The starting design was an 89-residue minibinder, set along an exposed strand of the FMN-binding negative transcriptional regulator from Undibacterium jejuense. All structures and binding effects here were computed, not measured, and may be mistaken.

Target sequence: MEQICQHPLASIVSMEEDGMTANHIPLIITPLSAVAPLGTLRGHVARANPVWENKDQLLLIFQGASAYIRPGWHEERMKTGAVVPTYDYAVVHGHGHLRIVDDHREFYGLPTQLTDHFESKRKLPWSVSDAPRNFIDRLMAEIVGIEIPLIKLVGKWKANQDDSTSSRSHIALQLREENSTQGGAMADIIESRLFEK

Starting binder: LNLAEVLKLKNLTEEEELEVVDEIIYEAIMEVIDEASGSGEYTLEFDADDMRKMMKMAIDIIHNSKSEKSVKKRFKKLKEYTASKLKKN

Backbone model:
Amino acid sequence: MEQICQHPLASIVSMEEDGMTANHIPLIITPLSAVAPLGTLRGHVARANPVWENKDQLLLIFQGASAYIRPGWHEERMKTGAVVPTYDYAVVHGHGHLRIVDDHREFYGLPTQLTDHFESKRKLPWSVSDAPRNFIDRLMAEIVGIEIPLIKLVGKWKANQDDSTSSRSHIALQLREENSTQGGAMADIIESRLFEK
Amino acid sequence: LNLAEVLKLKNLTEEEELEVVDEIIYEAIMEVIDEASGSGEYTLEFDADDMRKMMKMAIDIIHNSKSEKSVKKRFKKLKEYTASKLKKN
């Protein structure tokens, strides 16, 4: 669930006449309930996008952090030469079927929910109510509200879990020194595991 | 969420109970992830029935545990169930 909240742009894989295709859609997750124990993803798509007409099971991909790990960053393994380059990564897969949000109140609530989610960390959050109502009404006519109740979740990861604490500390430090967004996110994952022990 | 603090929880609304359930399941998942120490890719997979069973276990911890020892024992069972969904490639 945390990875979905931190990486809200989902890749949605579907089967169409021309084969597999992917759409990249911001989605938020609703609170868990007894009826939907894996949660429900909500968002919207352009009315022109045919994905909302798809009745097949969808695969959703929430790509987390990833980073290339140089062989020299494995301090202990350099002594034996038993090192190779690798990638570390974390990803979440979701499975579900698309539903159209056709209740008028729920449909108009979707932009507010999405905006409030992304603005919640700002000192001066913008809200949908700040925009003219007739402008909002025109935009809403061009979109389709969607929900995807999740029927399965799969988390996959590789994060140097077999390396010593010293090697993992060195890898995290090197990733941060490269000063990349993806490198920093992977370093956070590696460091969180060090302090959990 | 500290597991010992679960014993102090009383008179929860349905919403508050689900929040505590979510936190308990999160802690179990994180411990399984942290204890995975092998090389290669790890996978955790849950369908809705798996999650419903885990939710029932977390609810049992909230409502039926009367001591810190009982909380830890029930949490260990939840963690073992969660670990049964772990795969290594």
């Amino acid at each position: 669930m945390e990875q979905i909240c931190q990486h809200p742009l989902a890749s949605i894989v579907s089967m169409e006449e021309d084969g597999m295709t992917a759409n990249h859609i911001p989605l938020i997750i609703t609170p868990l309930s007894a009826v939907a124990p894996l949660g429900t993803l909500r968002g919207h798509v352009a009315r022109a996008n045919p994905v909302w007409e798809n009745k097949d099971q969808l695969l959703l991909i929430f790509q987390g952090a990833s980073a290339y790990i140089r062989p020299g960053w494995h301090e202990e393994r350099m002594k034996t030469g038993a090192v190779v380059p690798t990638y570390d990564y974390a990803v979440v897969h979701g499975h579900g079927h698309l539903r159209i949000v056709d209740d008028h109140r729920e449909f108009y609530g979707l932009p507010t929910q999405l905006t409030d989610h992304f603005e919640s960390k700002r000192k001066l959050p913008w809200s949908v109510s700040d925009a003219p109502r007739n402008f909002i009404d025109r935009l809403m006519a061009e979109i389709v509200g969607i929900e995807i109740p999740l029927i399965k979740l799969v988390g996959k990861w590789k994060a140097n879990q077999d390396d010593s604490t010293s090697s993992r500390s060195h890898i995290a430090l090197q990733l941060r020194e490269e000063n990349s967004t993806q490198g920093g996110a992977m370093a956070d994952i590696i460091e969180s595991r060090l302090f959990e022990k | 969420l500290n597991l010992a603090e679960v014993l102090k929880l009383k008179n929860l609304t349905e919403e508050e109970e689900l929040e505590v359930v979510d936190e308990i399941i999160y802690e179990a998942i994180m411990e399984v992830i942290d204890e995975a120490s092998g090389s290669g890719e790890y996978t955790l997979e849950f369908d809705a029935d798996d999650m419903r069973k885990m939710m029932k276990m977390a609810i049992d911890i909230i409502h039926n545990s009367k001591s810190e020892k009982s909380v830890k024992k029930r949490f260990k069972k939840l963690k073992e169930y969660t670990a049964s969904k772990l795969k290594k490639n």

The binder's first strand paired with the target's, with Y42, L44 and F46 making backbone hydrogen bonds to target W157, G155 and L153. Binder I33, Y42, L44 and L86 gathered around target W157, and the loop before the strand reached target Y89 and Q161. The binder's second helix spanned target L32 and E196, while its third rested against target P37 and L38.

In the variant with Y42->E, F46->L and A48->E, the binder's predicted hold was about the same. The strand pairing survived, as it depends on backbone atoms. Binder E42 still lay against target W157 and Q161, and E48 added contact with target P37 and I151, without evident benefit.

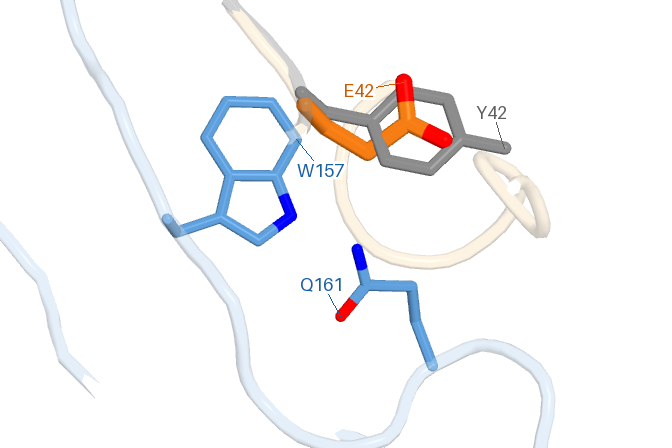
Y42->E beside target W157 and Q161, with the old side chain gray, the new one orange and target residues blue. Dashes in these pictures mark polar contacts in a single prediction; the text follows the consensus of the predictions, so the two can differ.

On the next prediction, N2->S, S39->E and Y42->E would make binding little different from the starting design's. Binder position 2 stayed clear of the target, E39 only grazed target D162, and E42 kept just its backbone bond to target W157. The tyrosine ring seemed dispensable.

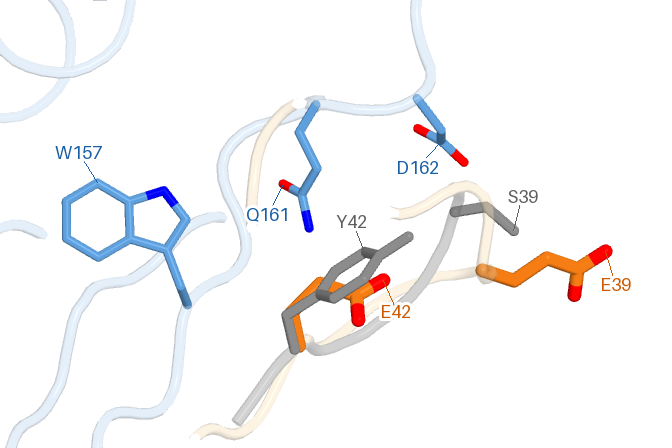
Y42->E and S39->E with target W157, Q161 and D162.

After G40->H, L44->V and F46->I, predicted affinity held. The binder's loop lost its bonds to target Q161 and V44 no longer reached target W157, but the strand stayed paired. Valine and isoleucine suit strands, which may explain the tolerance.

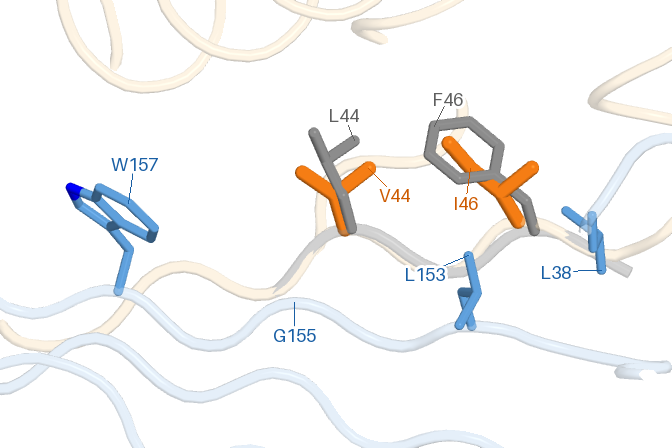
L44->V and F46->I with target L38, L153, G155 and W157.

In the variant with L18->P, E41->L, E45->P and D47->I, the modelled hold was weaker, and no reliable placement emerged. The mutations removed side chains that had hydrogen-bonded to target Y89 and formed a salt bridge with target K152. They also put prolines, which lack a backbone NH, into a helix and the pairing strand, plausibly distorting both.

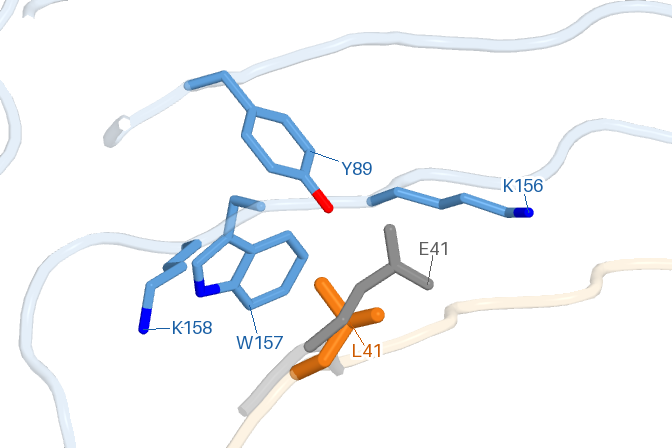
E41->L with target Y89, K156, W157 and K158.

By prediction, D22->M, S39->K and Y42->F would make binding weaker. The original residues had touched target L32, D162 and W157, respectively. The variant's position was too uncertain for its contacts to explain the loss.

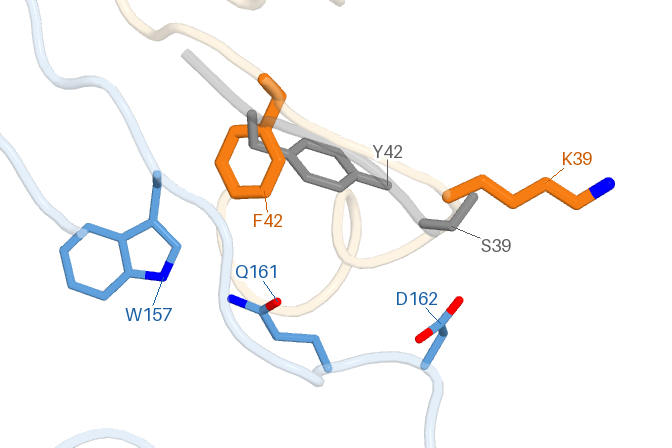
Y42->F and S39->K with target W157, Q161 and D162.

With D34->Y, A48->V and L86->I, computed affinity stayed level. Binder Y34 removed a negative charge beside target E196 and made a backbone bond to target R193. V48 gained contact with target P37 and I151, while I86 drew back from target W157. Gains and losses may have cancelled.

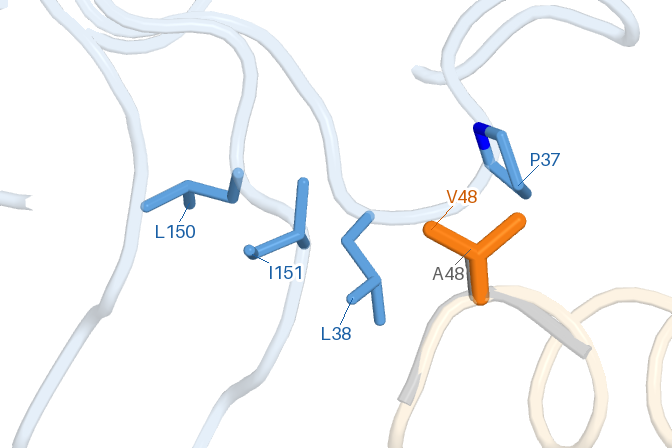
A48->V with target P37, L38, L150 and I151.

In the variant with D34->V, G38->F, S39->G and Y42->L, the predicted hold was essentially unchanged. Binder V34 met target R193 and K197, and G39 bonded through its backbone to target K158, but L42 and L86 lost side-chain contact with target W157. Removing the acid at position 34 had again not been enough.

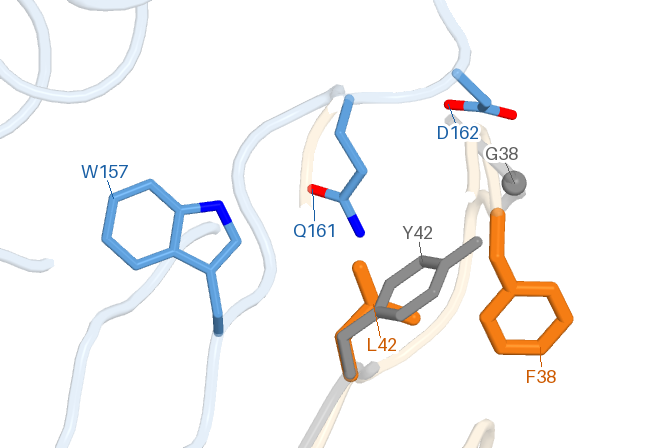
Y42->L and G38->F with target W157, Q161 and D162.

According to the prediction, L18->V, F46->L and M55->P would weaken binding, and the binder found no dependable position. F46->L had been tolerated earlier. A likelier cause was proline disrupting the helix where M55 had met target P37, though that mutation was not isolated.

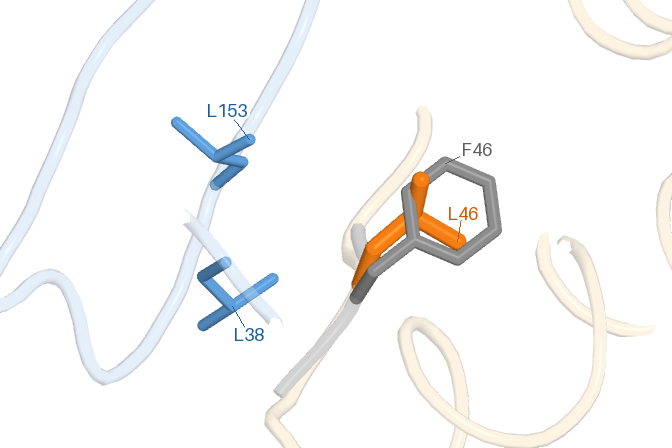
F46->L with target L38 and L153.

As a result of M30->E, D34->A, Y42->E and A48->E, predicted affinity increased greatly, and this variant became the running best. Where binder D34 had faced the like charge of target E196, A34 now nestled against target R193 and F195. Binder I33 also reached R193, E35 reached F195, and E41 formed a salt bridge with target K156. E30 made no lasting contact.

The glutamates at 42 and 48 had already appeared together without a gain. Perhaps alanine, small and helix-friendly, let the helix settle where tyrosine and valine had not, but credit belonged to the whole set.

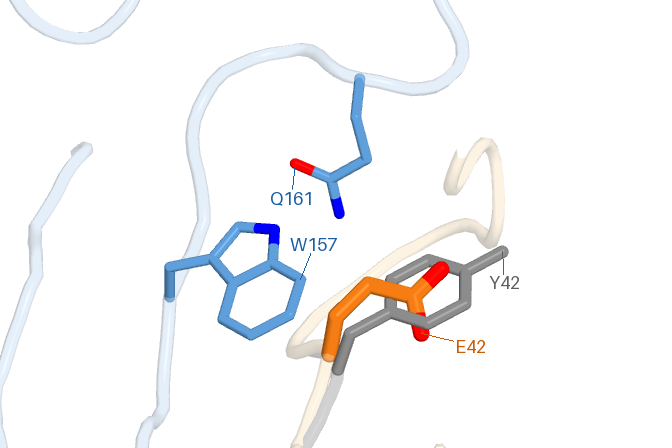
Y42->E with target W157 and Q161.

In the variant adding G38->A, E48->M and L86->A, the predicted hold was weaker than the running best's. Positions 38 and 48 kept their contacts, but A86 fell short of target W157, and binder A34 and E35 left target R193 and F195. Shrinking the leucine may have loosened the packing on that side.

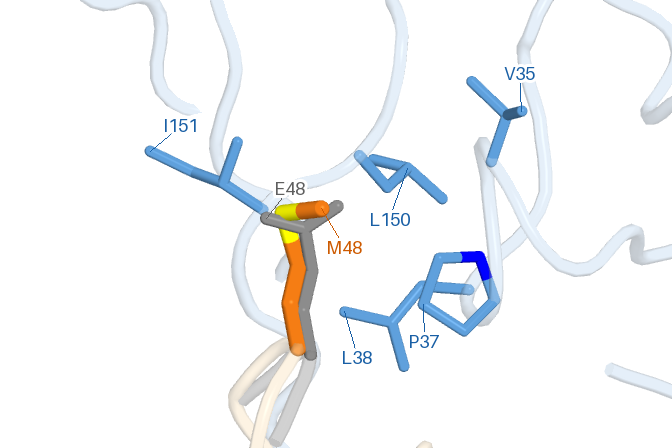
E48->M with target V35, P37, L38, L150 and I151.

As modelled, D22->S, I33->M, E48->V and I59->M would leave binding much the same. Binder M33 still covered target W157, and V48 matched the glutamate's contacts. S22 eased away from target L32 and M59 stayed outside the interface. Binder Y26 traded its hydrogen bond to target E2 for contact with target M1 and L32.

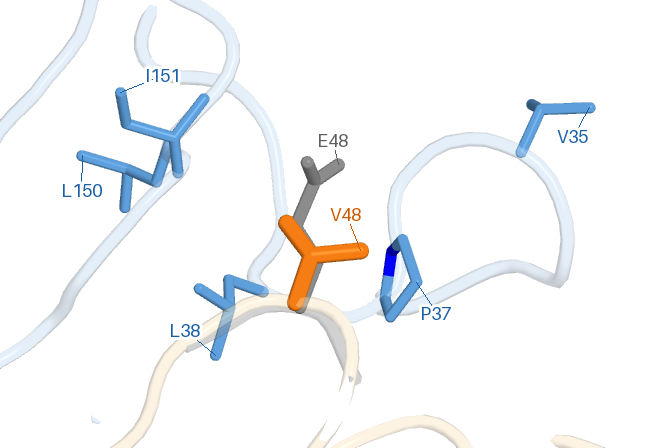
E48->V with target V35, P37, L38, L150 and I151.

Following S39->Y, G40->Y, T43->S and M51->I, predicted affinity decreased. The mutated positions kept their contacts, and Y39 even gained a backbone bond to target K158. However, binder A34 and E35 again left target R193 and F195, possibly because the bulkier loop displaced the neighbouring helix.

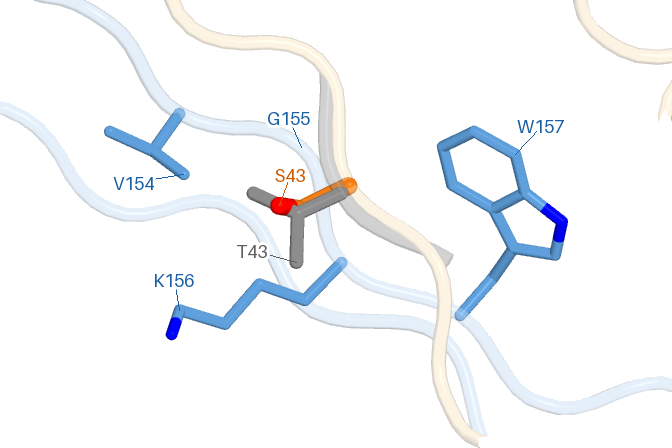
T43->S with target V154, G155, K156 and W157.

In the variant with Y26->K, E45->A, F46->M and L86->A, the computed hold was weaker. M46 preserved the strand pairing, but K26 lost target E2, A45 lost the salt bridge to target K152, and A86 lost target W157. Contacts with target R193 and F195 also vanished. Both variants carrying A86 had now declined, though each had other mutations.

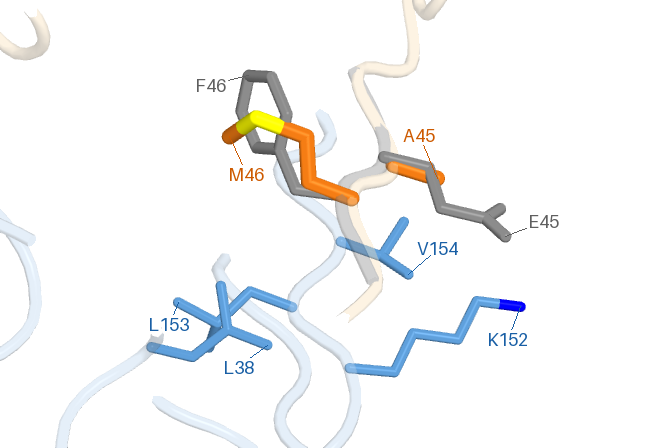
E45->A and F46->M with target L38, K152, L153 and V154.

On this prediction, I33->M, E35->Y, E41->P and L44->M would make binding far weaker. The methionines still touched target W157, but Y35 lost target F195, and P41 gave up the hydrogen bond to target Y89 and the salt bridge to target K156. Losing that polar anchor, and constraining the strand's entrance with proline, probably contributed.

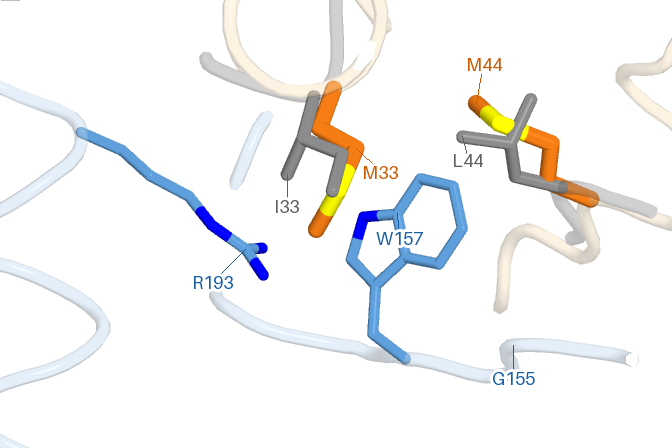
L44->M and I33->M with target G155, W157 and R193.

As a result of E35->W, L44->A and F46->Y, predicted affinity fell steeply, leaving no trustworthy arrangement of the complex. Binder E35 had touched target F195, and L44 had leaned on target W157. Alanine offers less hydrophobic bulk and strand preference than the tolerated valine, so the strand may have lost support.

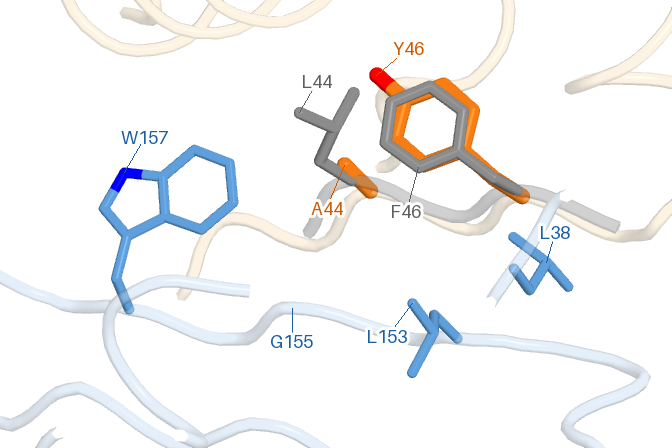
L44->A and F46->Y with target L38, L153, G155 and W157.

In the variant with S39->E, E42->F and M51->I, the modelled hold was weaker and the binder sat differently. F42 paired with target G155 instead of W157, suggesting a slipped strand. E39 now brushed target W157, and I51 lost target L38. Phenylalanine at 42 had also accompanied an earlier decline.

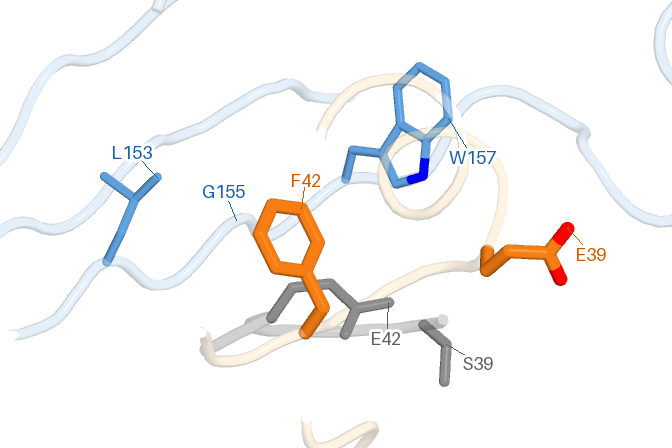
E42->F and S39->E with target L153, G155 and W157, the old binder laid onto the new pose.

By prediction, L18->N, D22->T and M51->G would make binding far stronger, and this variant became the running best. Binder N18 lay against target L32 and S33, which leucine had only skimmed. T22 contacted target P31 and L32 and hydrogen-bonded to the L32 backbone, while binder E19 and I25 joined the same patch.

G51 hardly reached target P37 and L38, and Y26 lost its bond to target E2. Smaller side chains may have let the helices close around this target loop, with threonine suiting its greasy surface better than aspartate. No mutation was tested alone.

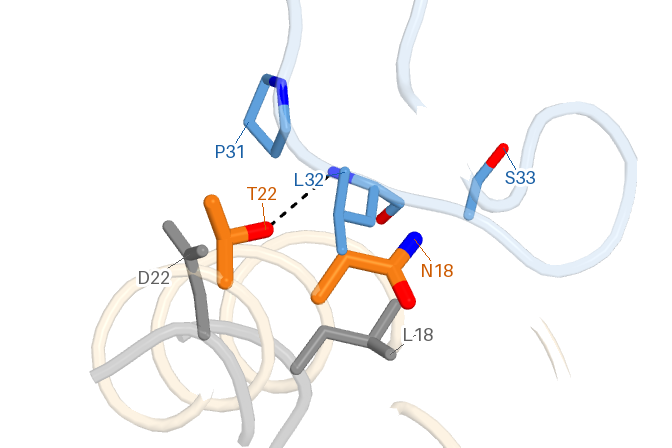
L18->N and D22->T with target P31, L32 and S33.

That variant was the overall best, with a confidently modelled interface and much stronger predicted binding than the start. It carried L18->N, D22->T, M30->E, D34->A, Y42->E, A48->E and M51->G.

Final binder: LNLAEVLKLKNLTEEEENEVVTEIIYEAIEEVIAEASGSGEETLEFDEDDGRKMMKMAIDIIHNSKSEKSVKKRFKKLKEYTASKLKKN

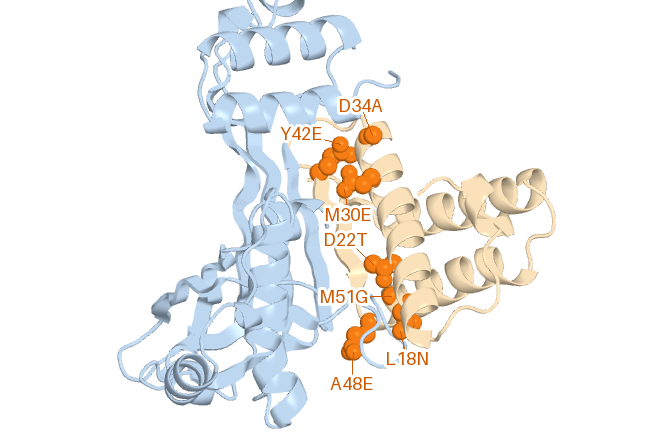
The final complex, with the target pale blue, the binder pale orange and side chains that differ from the start as orange spheres.

For this target, the predictions favor a binder strand paired through positions 42, 44 and 46 with target W157, G155 and L153. They favor hydrophobic side chains at binder 33, 44 and 86 around target W157, and glutamate at 41 for target Y89 and K156. Position 42 needed no ring, and 48 accepted alanine, valine or glutamate.

On the flanks, they favor alanine at binder 34 beside target R193, and compact polar residues at 18 and 22 against target P31 to S33, together with glycine at 51. They disfavor prolines in the helices or in and beside the pairing strand, alanine at 44 or 86, phenylalanine at 42 and isoleucine at 51. Because every variant combined mutations, these preferences remain inferences about combinations.